# Fitting a helical minibinder to the loops of an immunoglobulin-like domain

Loops pose an awkward chemical problem for a binder. They expose backbone amides and polar side chains that are already comfortable in water, and a partner must replace the hydrogen bonds it displaces while finding enough nonpolar surface to bury. Here an 86-residue minibinder faces such a site on an immunoglobulin-like domain-containing protein from Bacillota. Every structure and every effect on binding described here is computed, not measured.

Target sequence: TVSGKTADTAEISVKVPAKTDADQDAVNAEAAKIKSVAEPVKNAINLTLPTVGEGYTITIKSSNNESVIAKDGKITPPSTDTTVKLIFTVKHTVSGKTADTAEISVKVPAKTAKQN

Starting binder: QNYEIDYDDMQKAWDKYRPASQANQQLSQQFFVDMVEYMVENGISPDEDIDGLFDDAGLSPTEREAKKIGRAMFKDYKKIRRAKRQ

Backbone model:
Amino acid sequence: TVSGKTADTAEISVKVPAKTDADQDAVNAEAAKIKSVAEPVKNAINLTLPTVGEGYTITIKSSNNESVIAKDGKITPPSTDTTVKLIFTVKHTVSGKTADTAEISVKVPAKTAKQN
Amino acid sequence: QNYEIDYDDMQKAWDKYRPASQANQQLSQQFFVDMVEYMVENGISPDEDIDGLFDDAGLSPTEREAKKIGRAMFKDYKKIRRAKRQ
């Protein structure tokens, strides 16, 4: 039976699917596009962050080796080629909604060797 | 004396110009790094004016803007290095 009268004067609750949060869906999609970060050149002192679309910003959420790549994007050129694992946060600026990227590895080239 | 890049001093100069332009940040950093490397590799004093060696011929407008930013960083790097020699 179609039950437009279910359950003894019970309040009819239509479960409208929650209106999808378009801003959250969009920032999720923006973050999901980011699968790599540009390898810095030898002796670089700052990481070039991945590009995001208009209306978004991106920051470093975590670095597994902050002595080489800090969360503010500072690079301390290492003595040997060093791979750092980063997670970024993408933010939709108007709504403030965020999404994290996957973990992304980037190789940081060894700095110029000292002459002895 | 000048055989080594001082990355902390490079960072100080970079931080001053970090958000400076809509130009390609990677390209401006590359110009900055190249200028510092040239000075160090050739044993050139931070007092010397070598800006003439970094001429703009053949650069696109985007490259020229990035180089302008990189040169500003280089001038500040030299200023920091000169101050440390006192």
């Amino acid at each position: 039976t179609v039950s437009g009268k279910t359950a003894d004067t019970a309040e009819i609750s239509v479960k409208v699917p929650a209106k999808t949060d378009a801003d959250q869906d969009a920032v999720n999609a923006e973050a999901a596009k980011i699968k790599s970060v540009a390898e810095p050149v030898k002796n670089a002192i700052n990481l070039t962050l991945p590009t995001v679309g208009e209306g978004y910003t991106i920051t470093i959420k975590s670095s597994n080796n902050e002595s080489v790549i800090a969360k503010d994007g500072k690079i301390t050129p290492p003595s040997t080629d060093t791979t750092v694992k980063l997670i970024f946060t993408v933010k939709h600026t108007v709504s403030g909604k965020t999404a994290d990227t996957a973990e992304i590895s980037v190789k940081v080239p060894a700095k110029t060797a000292k002459q002895n | 004396q000048n055989y080594e890049i001082d990355y902390d001093d490079m960072q100080k100069a970079w931080d001053k110009y970090r958000p400076a332009s809509q130009a390609n940040q990677q390209l401006s950093q590359q110009f900055f790094v190249d200028m510092v490397e040239y000075m160090v590799e050739n044993g050139i004093s931070p007092d010397e004016d070598i800006d003439g060696l970094f001429d703009d011929a053949g650069l696109s407008p985007t490259e020229r803007e990035a180089k302008k930013i990189g040169r500003a960083m280089f001038k500040d790097y030299k200023k920091i290095r000169r101050a440390k020699r006192q």

In the starting model, the binder's first helix sets Tyr7, Met10 and Trp14 against target Ile45. Its second helix follows the same loop, with Gln29 hydrogen bonding to the backbone of target Ile45 and Asn46. Each variant is made from, and compared with, the parent, meaning the best design so far. Mutations always refer to the binder.

## Val33 to Gly, Glu37 to Leu

Predicted engagement of the target wanes sharply with these two second-helix mutations. In the parent, Val33 rests against target Asn43 and Glu37 hydrogen bonds to it, but the variant cannot be placed reliably. Glycine removes a side chain and tends to loosen helices, while leucine cannot supply that hydrogen bond, so either could be responsible. The parent stays.

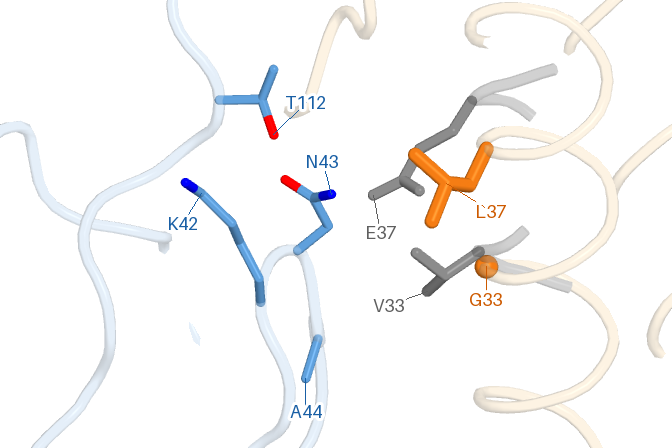
Val33 to Gly and Glu37 to Leu near target Lys42, Asn43 and Thr112, with old side chains in gray, new ones in orange and target residues in blue. Only one of the repeated predictions is pictured each time, with dashes for its possible hydrogen bonds; a bond that most other predictions lack is treated as absent in the text.

## Ile5 to Val, Arg18 to Asn

The computed consequence for complex formation is a loss. Ile5, in the binder's N-terminal loop, touches target Asn43, whereas valine, one carbon shorter, makes no lasting contact. Neither residue at position 18 holds on to the target, so reduced reach at position 5 is the likelier explanation. Both mutations are dropped.

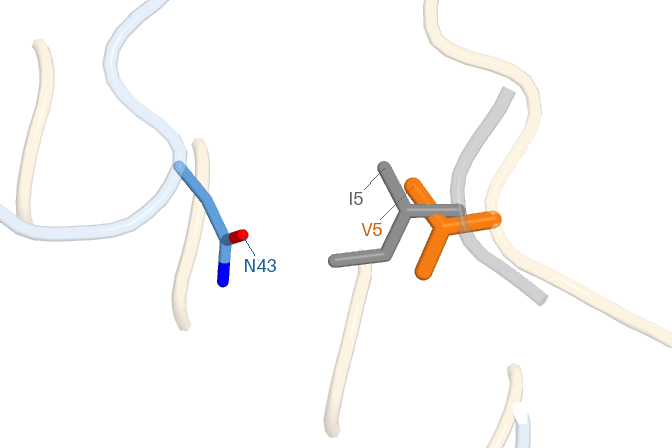
Ile5 to Val beside target Asn43.

## Tyr3 to Arg, Asp76 to Glu

Predicted affinity improves with this pair. Tyr3 has no steady contact, but Arg3 forms a backbone-to-backbone hydrogen bond with target Gln115, despite bringing its positive charge near target Lys114. Position 76, in the third helix, is out of contact before and after. The gain plausibly comes from how the N-terminal loop lies, and both mutations enter the parent.

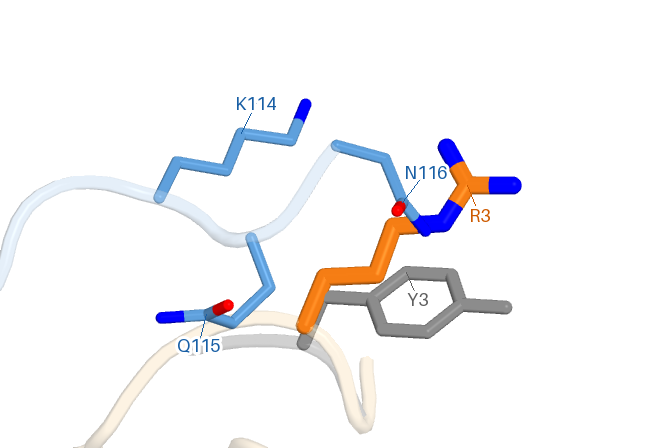
Tyr3 to Arg alongside target Lys114, Gln115 and Asn116.

## Arg3 to Tyr, Val33 to Asn, Pro46 to Leu

With these mutations, the binder is expected to grip the target far worse. No dependable complex emerges. The reversal removes the arginine that paired with target Gln115, and asparagine, a poor helix former, replaces the valine lying against target Asn43. Binder Pro46 has no steady contact, though it may shape its own loop. The parent is kept.

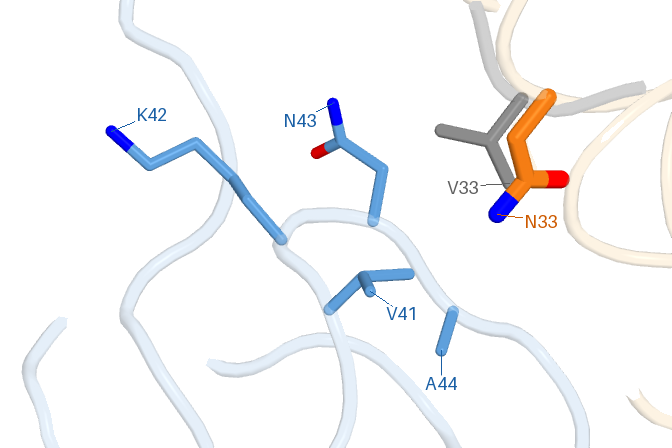
Val33 to Asn facing target Val41 through Ala44.

## Glu4 to Asp, Tyr7 to Thr, Gln11 to Phe

Modelled engagement falls steeply in this variant. Tyr7 hydrogen bonds to target Asn43 and lies against Asn43, Ile45, Pro77 and Lys111, of which threonine reaches only Ile45 and Pro77. The Arg3 backbone bond and the Ile5 contact also vanish.

There are additions: Asp4 forms a salt bridge with target Lys114, and Phe11 extends its position's reach from target Lys74 to Ile45 and Asn46. They apparently cannot make up for the losses, and the variant is discarded.

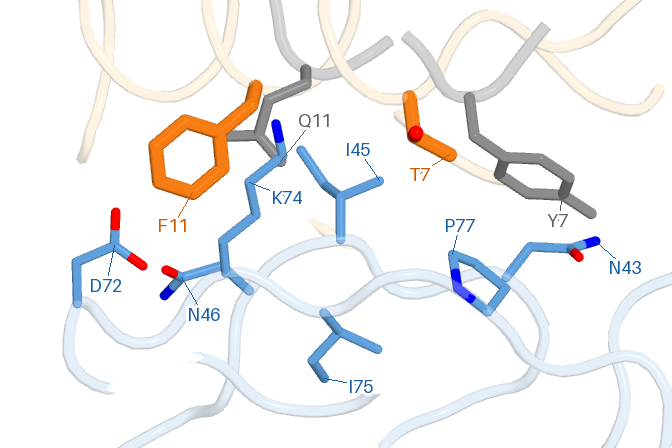
Tyr7 to Thr and Gln11 to Phe among target Asn43, Ile45, Asn46, Lys74 and Pro77.

## Arg3 to Gln, Arg18 to Ile, Glu37 to Asp

For complex formation, the prediction is a large loss. Gln3 lacks the backbone bond to target Gln115, while Asp37 preserves the hydrogen bond to target Asn43 and position 18 remains out of contact. That points tentatively to position 3, where the side chain may influence how the backbone sits. The parent is unchanged.

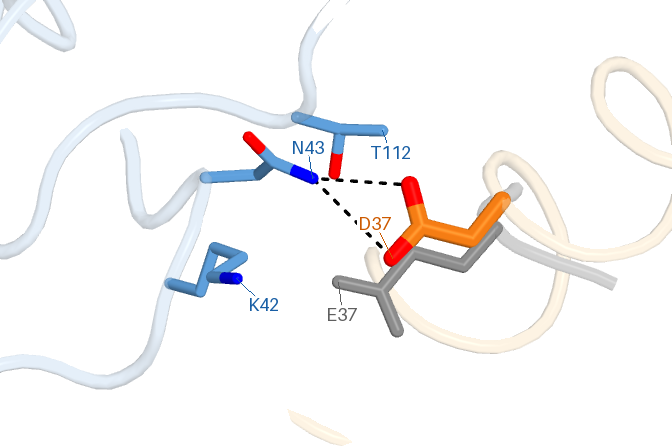
Glu37 to Asp near target Lys42, Asn43 and Thr112.

## Gln25 to Val, Gln26 to Tyr, Glu41 to Tyr

Predicted affinity is compromised by this second-helix trio. Val25 grazes target Thr48, and Tyr26 leans on it as glutamine did. Tyr41 trades a faint contact with target Gln115 for packing against Thr112. These contacts do not explain the decline, and none of the mutations is kept.

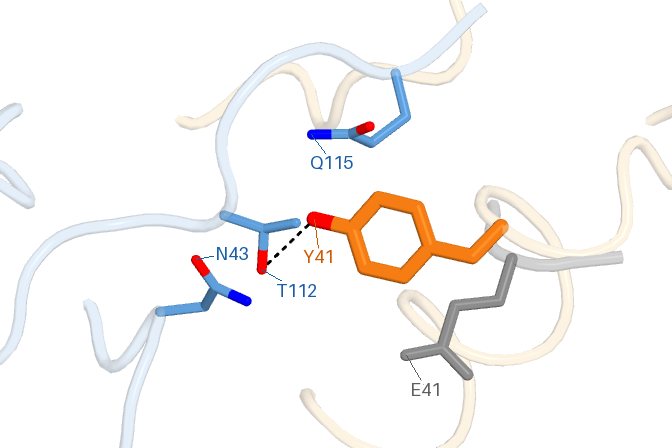
Glu41 to Tyr with target Asn43, Thr112 and Gln115.

## Tyr7 to Val, Tyr17 to His, Val40 to Leu

Carrying these mutations, the modelled binder holds the target far less well. Of the tyrosine's contacts, Val7 retains only target Pro77, and Arg3 again loses its backbone bond. Position 17 stays out of contact, and Leu40 gives up a marginal touch on target Gln115. As with threonine, a short side chain seems unable to span the site around position 7. The parent stands.

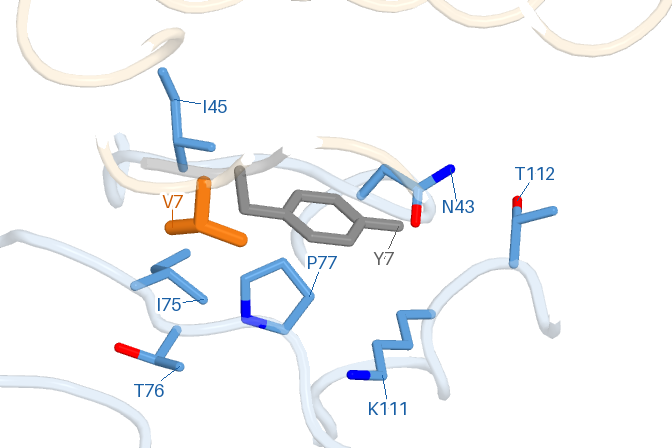
Tyr7 to Val among target Asn43, Ile45, Pro77 and Lys111.

## Met10 to Leu, Gln25 to Glu

Computed engagement drops heavily for this pair. Met10 sits against target Ile45 and Gln25 has no steady contact in the parent, while the variant yields no trustworthy arrangement. The contacts offer no explanation for so large an effect from such modest changes. The pair is set aside.

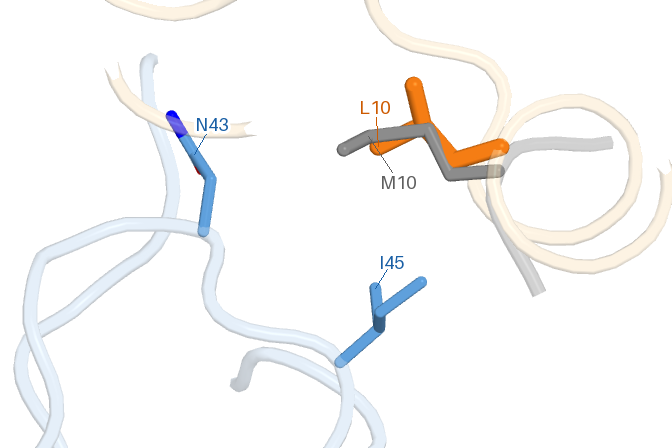
Met10 to Leu next to target Asn43 and Ile45.

## Met10 to Leu, Glu41 to Leu, Thr62 to Glu

The predicted effect on complex formation is a gain. Leu10 takes over methionine's contact with target Ile45, so leucine is tolerable here after all. Leu41 settles against target Thr112 and Gln115, where glutamate only brushed the latter. Position 62, in the third helix, makes no steady contact either way.

Nearby, Glu37 exchanges its hydrogen bond to target Asn43 for a salt bridge with Lys42 and a hydrogen bond and packing with Thr112, while Tyr7 slips off target Ile45. The closer fit along the second helix may explain the gain. All three mutations carry forward.

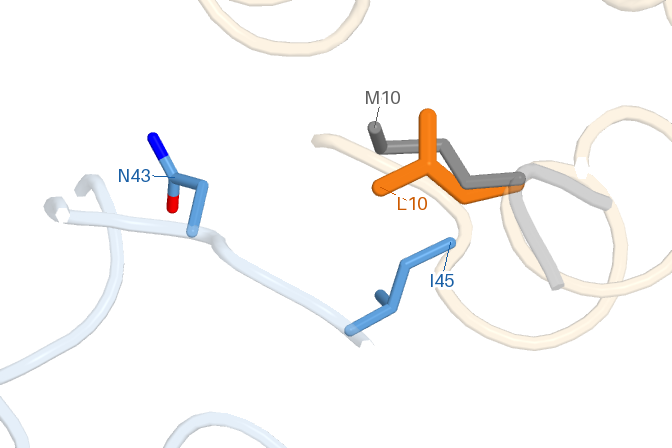
Met10 to Leu with target Asn43 and Ile45.

## Ile5 to Asn, Tyr7 to His, Gln25 to Thr

Expected affinity is badly compromised in this variant. Its position on the target is uncertain. In the parent, Ile5 and Tyr7 both contact target Asn43, and Gln25 skims target Asn46 and Leu47. Asparagine is less hydrophobic than isoleucine and histidine is shorter than tyrosine, so support around Asn43 may suffer twice. The parent remains.

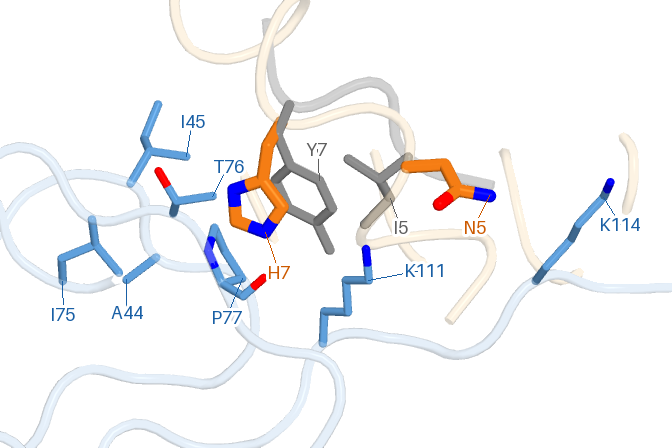
Ile5 to Asn and Tyr7 to His, laid onto the parent's pose, near target Ile45, Pro77, Lys111 and Lys114.

## Ala13 to Val, Gln25 to Glu, Asp34 to Glu

With these mutations, the binder is predicted to grip the target better. Glu25 turns a glancing contact into a hydrogen bond with target Asn46, and Arg18 now bonds to Asn46 too. An asparagine both donates and accepts hydrogen bonds, so it can suit this pair of partners. Positions 13 and 34 stay out of contact, though they could contribute indirectly.

This becomes the parent. It contains both Leu10 and Glu25, which failed together earlier, so their effect evidently depends on the surrounding sequence.

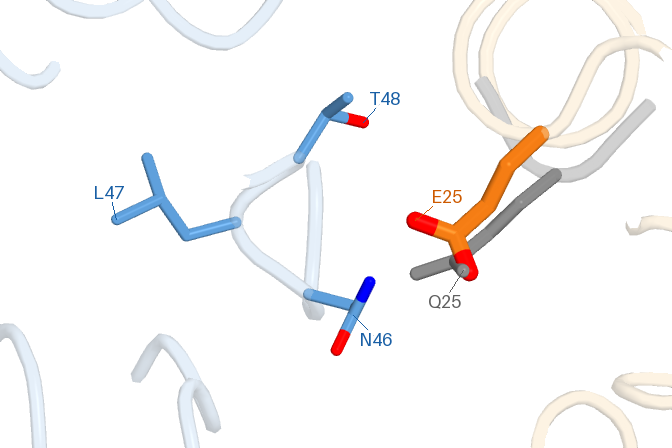
Gln25 to Glu beside target Asn46, Leu47 and Thr48.

## Leu10 to Tyr, Gln11 to Ser, Glu25 to Leu

Predicted engagement weakens greatly for this variant. No convincing complex forms in the model. Tyrosine may crowd target Ile45 where leucine fitted, serine has less reach toward target Lys74, and Leu25 cannot reproduce glutamate's hydrogen bond to target Asn46. Any could matter, and all are dropped.

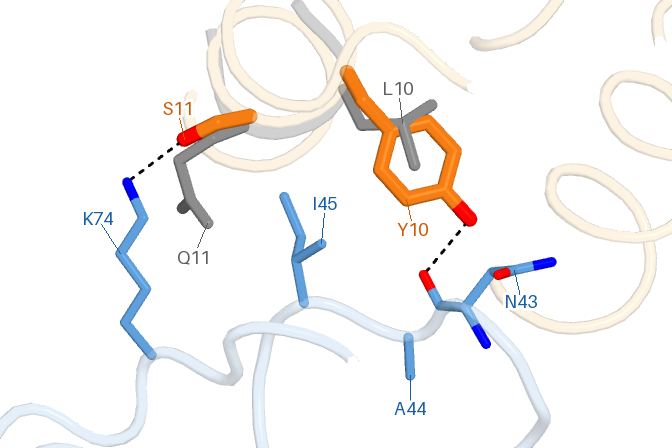
Leu10 to Tyr and Gln11 to Ser near target Asn43, Ile45 and Lys74.

## Arg18 to Glu, Glu37 to Asp, Leu41 to Asp

Complex formation suffers a computed loss with this trio. Glu18 lacks arginine's hydrogen bond to target Asn46. The shorter Asp37 keeps its hold on target Thr112 but loses the salt bridge with Lys42. Asp41 hydrogen bonds to target Gln115 in place of leucine's packing on Thr112 and Gln115, which seems too little compensation. The parent is retained.

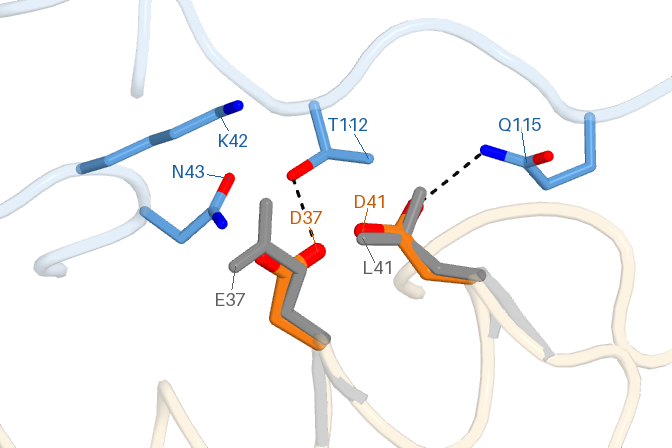
Glu37 to Asp and Leu41 to Asp with target Lys42, Thr112 and Gln115.

## Glu4 to Asp, Ile5 to Val, Glu25 to Thr

Modelled affinity is severely compromised here. The variant has no reliable placement. Each mutation shortens a side chain that touches the target: Glu4 at Lys114, Ile5 at Asn43 and Glu25 at Asn46. Lost reach is a plausible shared cause, and the parent stays.

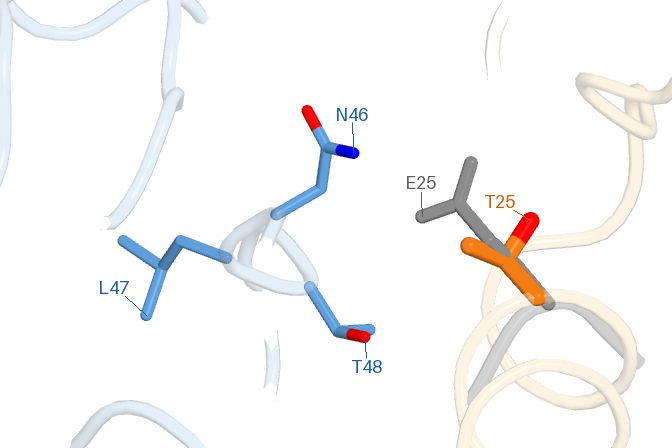
Glu25 to Thr near target Asn46, Leu47 and Thr48.

## Glu4 to Asn, Ile5 to Val, Val33 to His

With these changes, the binder's predicted grip is much poorer. The model cannot settle on a complex. Asn4 removes a negative charge beside target Lys114, while Val5 and the bulkier, polar His33 alter two contacts with target Asn43. Their effects cannot be separated, and none is adopted.

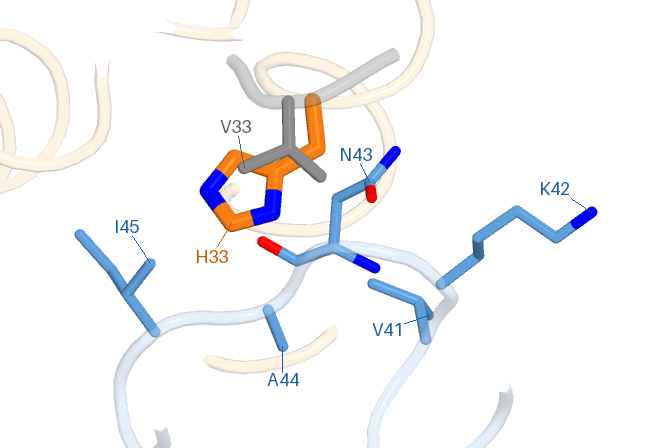
Val33 to His facing target Val41 through Ile45.

## Leu10 to Tyr, Arg18 to Gln

Engagement is predicted to wane drastically with this pair. No well-defined complex appears. In the parent, Leu10 meets target Ile45 and Arg18 bonds to target Asn46. Glutamine may fall short, but Tyr10 also featured in an earlier failure, which raises the suspicion that its ring does not fit. The parent is kept.

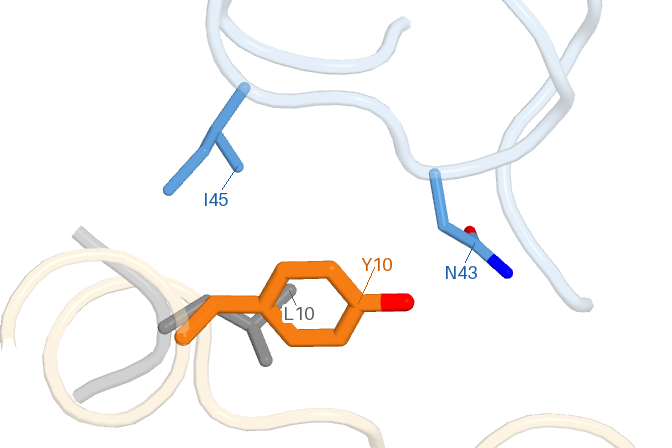
Leu10 to Tyr beside target Asn43 and Ile45.

## Arg3 to His, Leu10 to Tyr, Leu41 to Lys

The expected consequence for complex formation is a heavy loss. Again there is no credible placement. Besides introducing Tyr10, the variant replaces Arg3, which lies along target Gln115 and Asn116, and puts a charge where Leu41 covers target Thr112 and Gln115. Tyr10 remains suspect, though it is never tested alone. The variant is discarded.

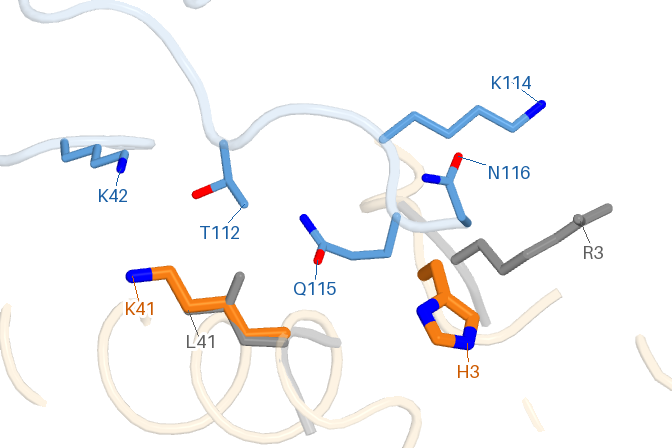
Arg3 to His and Leu41 to Lys, laid onto the parent's pose, near target Thr112, Lys114, Gln115 and Asn116.

## The final design

The best design is the parent established by Ala13 to Val, Gln25 to Glu and Asp34 to Glu. It also inherits Tyr3 to Arg, Met10 to Leu, Glu41 to Leu, Thr62 to Glu and Asp76 to Glu. It is predicted to bind far better than the starting design, with a confidently modelled interface in which Tyr7 again touches target Ile45.

Final binder: QNREIDYDDLQKVWDKYRPASQANEQLSQQFFVEMVEYMVLNGISPDEDIDGLFDDAGLSPEEREAKKIGRAMFKEYKKIRRAKRQ

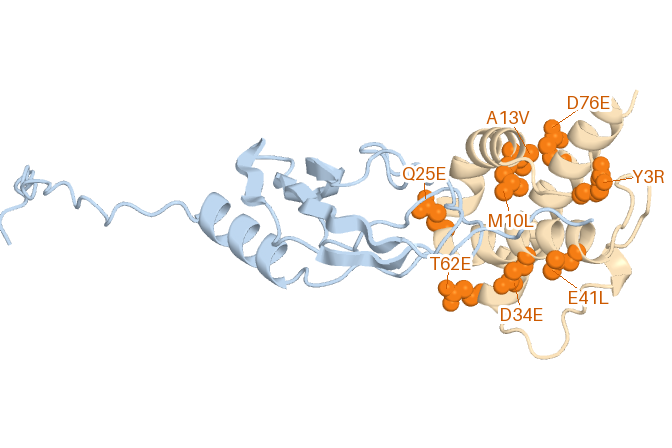
The whole final complex, with the target in pale blue, the binder in pale orange and side chains that differ from the start as orange spheres.

## What this target wants

Every variant combines mutations, so preferences at individual positions are inferences. The predictions favor a binder that surrounds target Asn43, Ile45 and Asn46. Tyr7 offers a long aromatic side chain that can hydrogen bond, Ile5 and Val33 give aliphatic support to Asn43, and Leu10 and Trp14 cover Ile45. Gln29 satisfies the loop's backbone, while the long, charged Arg18 and Glu25 bond to Asn46. Trp14 and Gln29 are never varied, so their roles rest on the structures alone.

Toward the target's C-terminus, the predictions favor Arg3 with its backbone paired to Gln115, leucine at binder position 41 against Thr112 and Gln115, and glutamate at position 37, long enough to link Thr112 with Lys42.

They argue against smaller side chains at binder positions 5 and 7, tyrosine at 10, glycine or polar residues at 33, and charge at 41. Added contacts alone are no assurance of better predicted binding, especially when they come at the expense of those around target Asn43.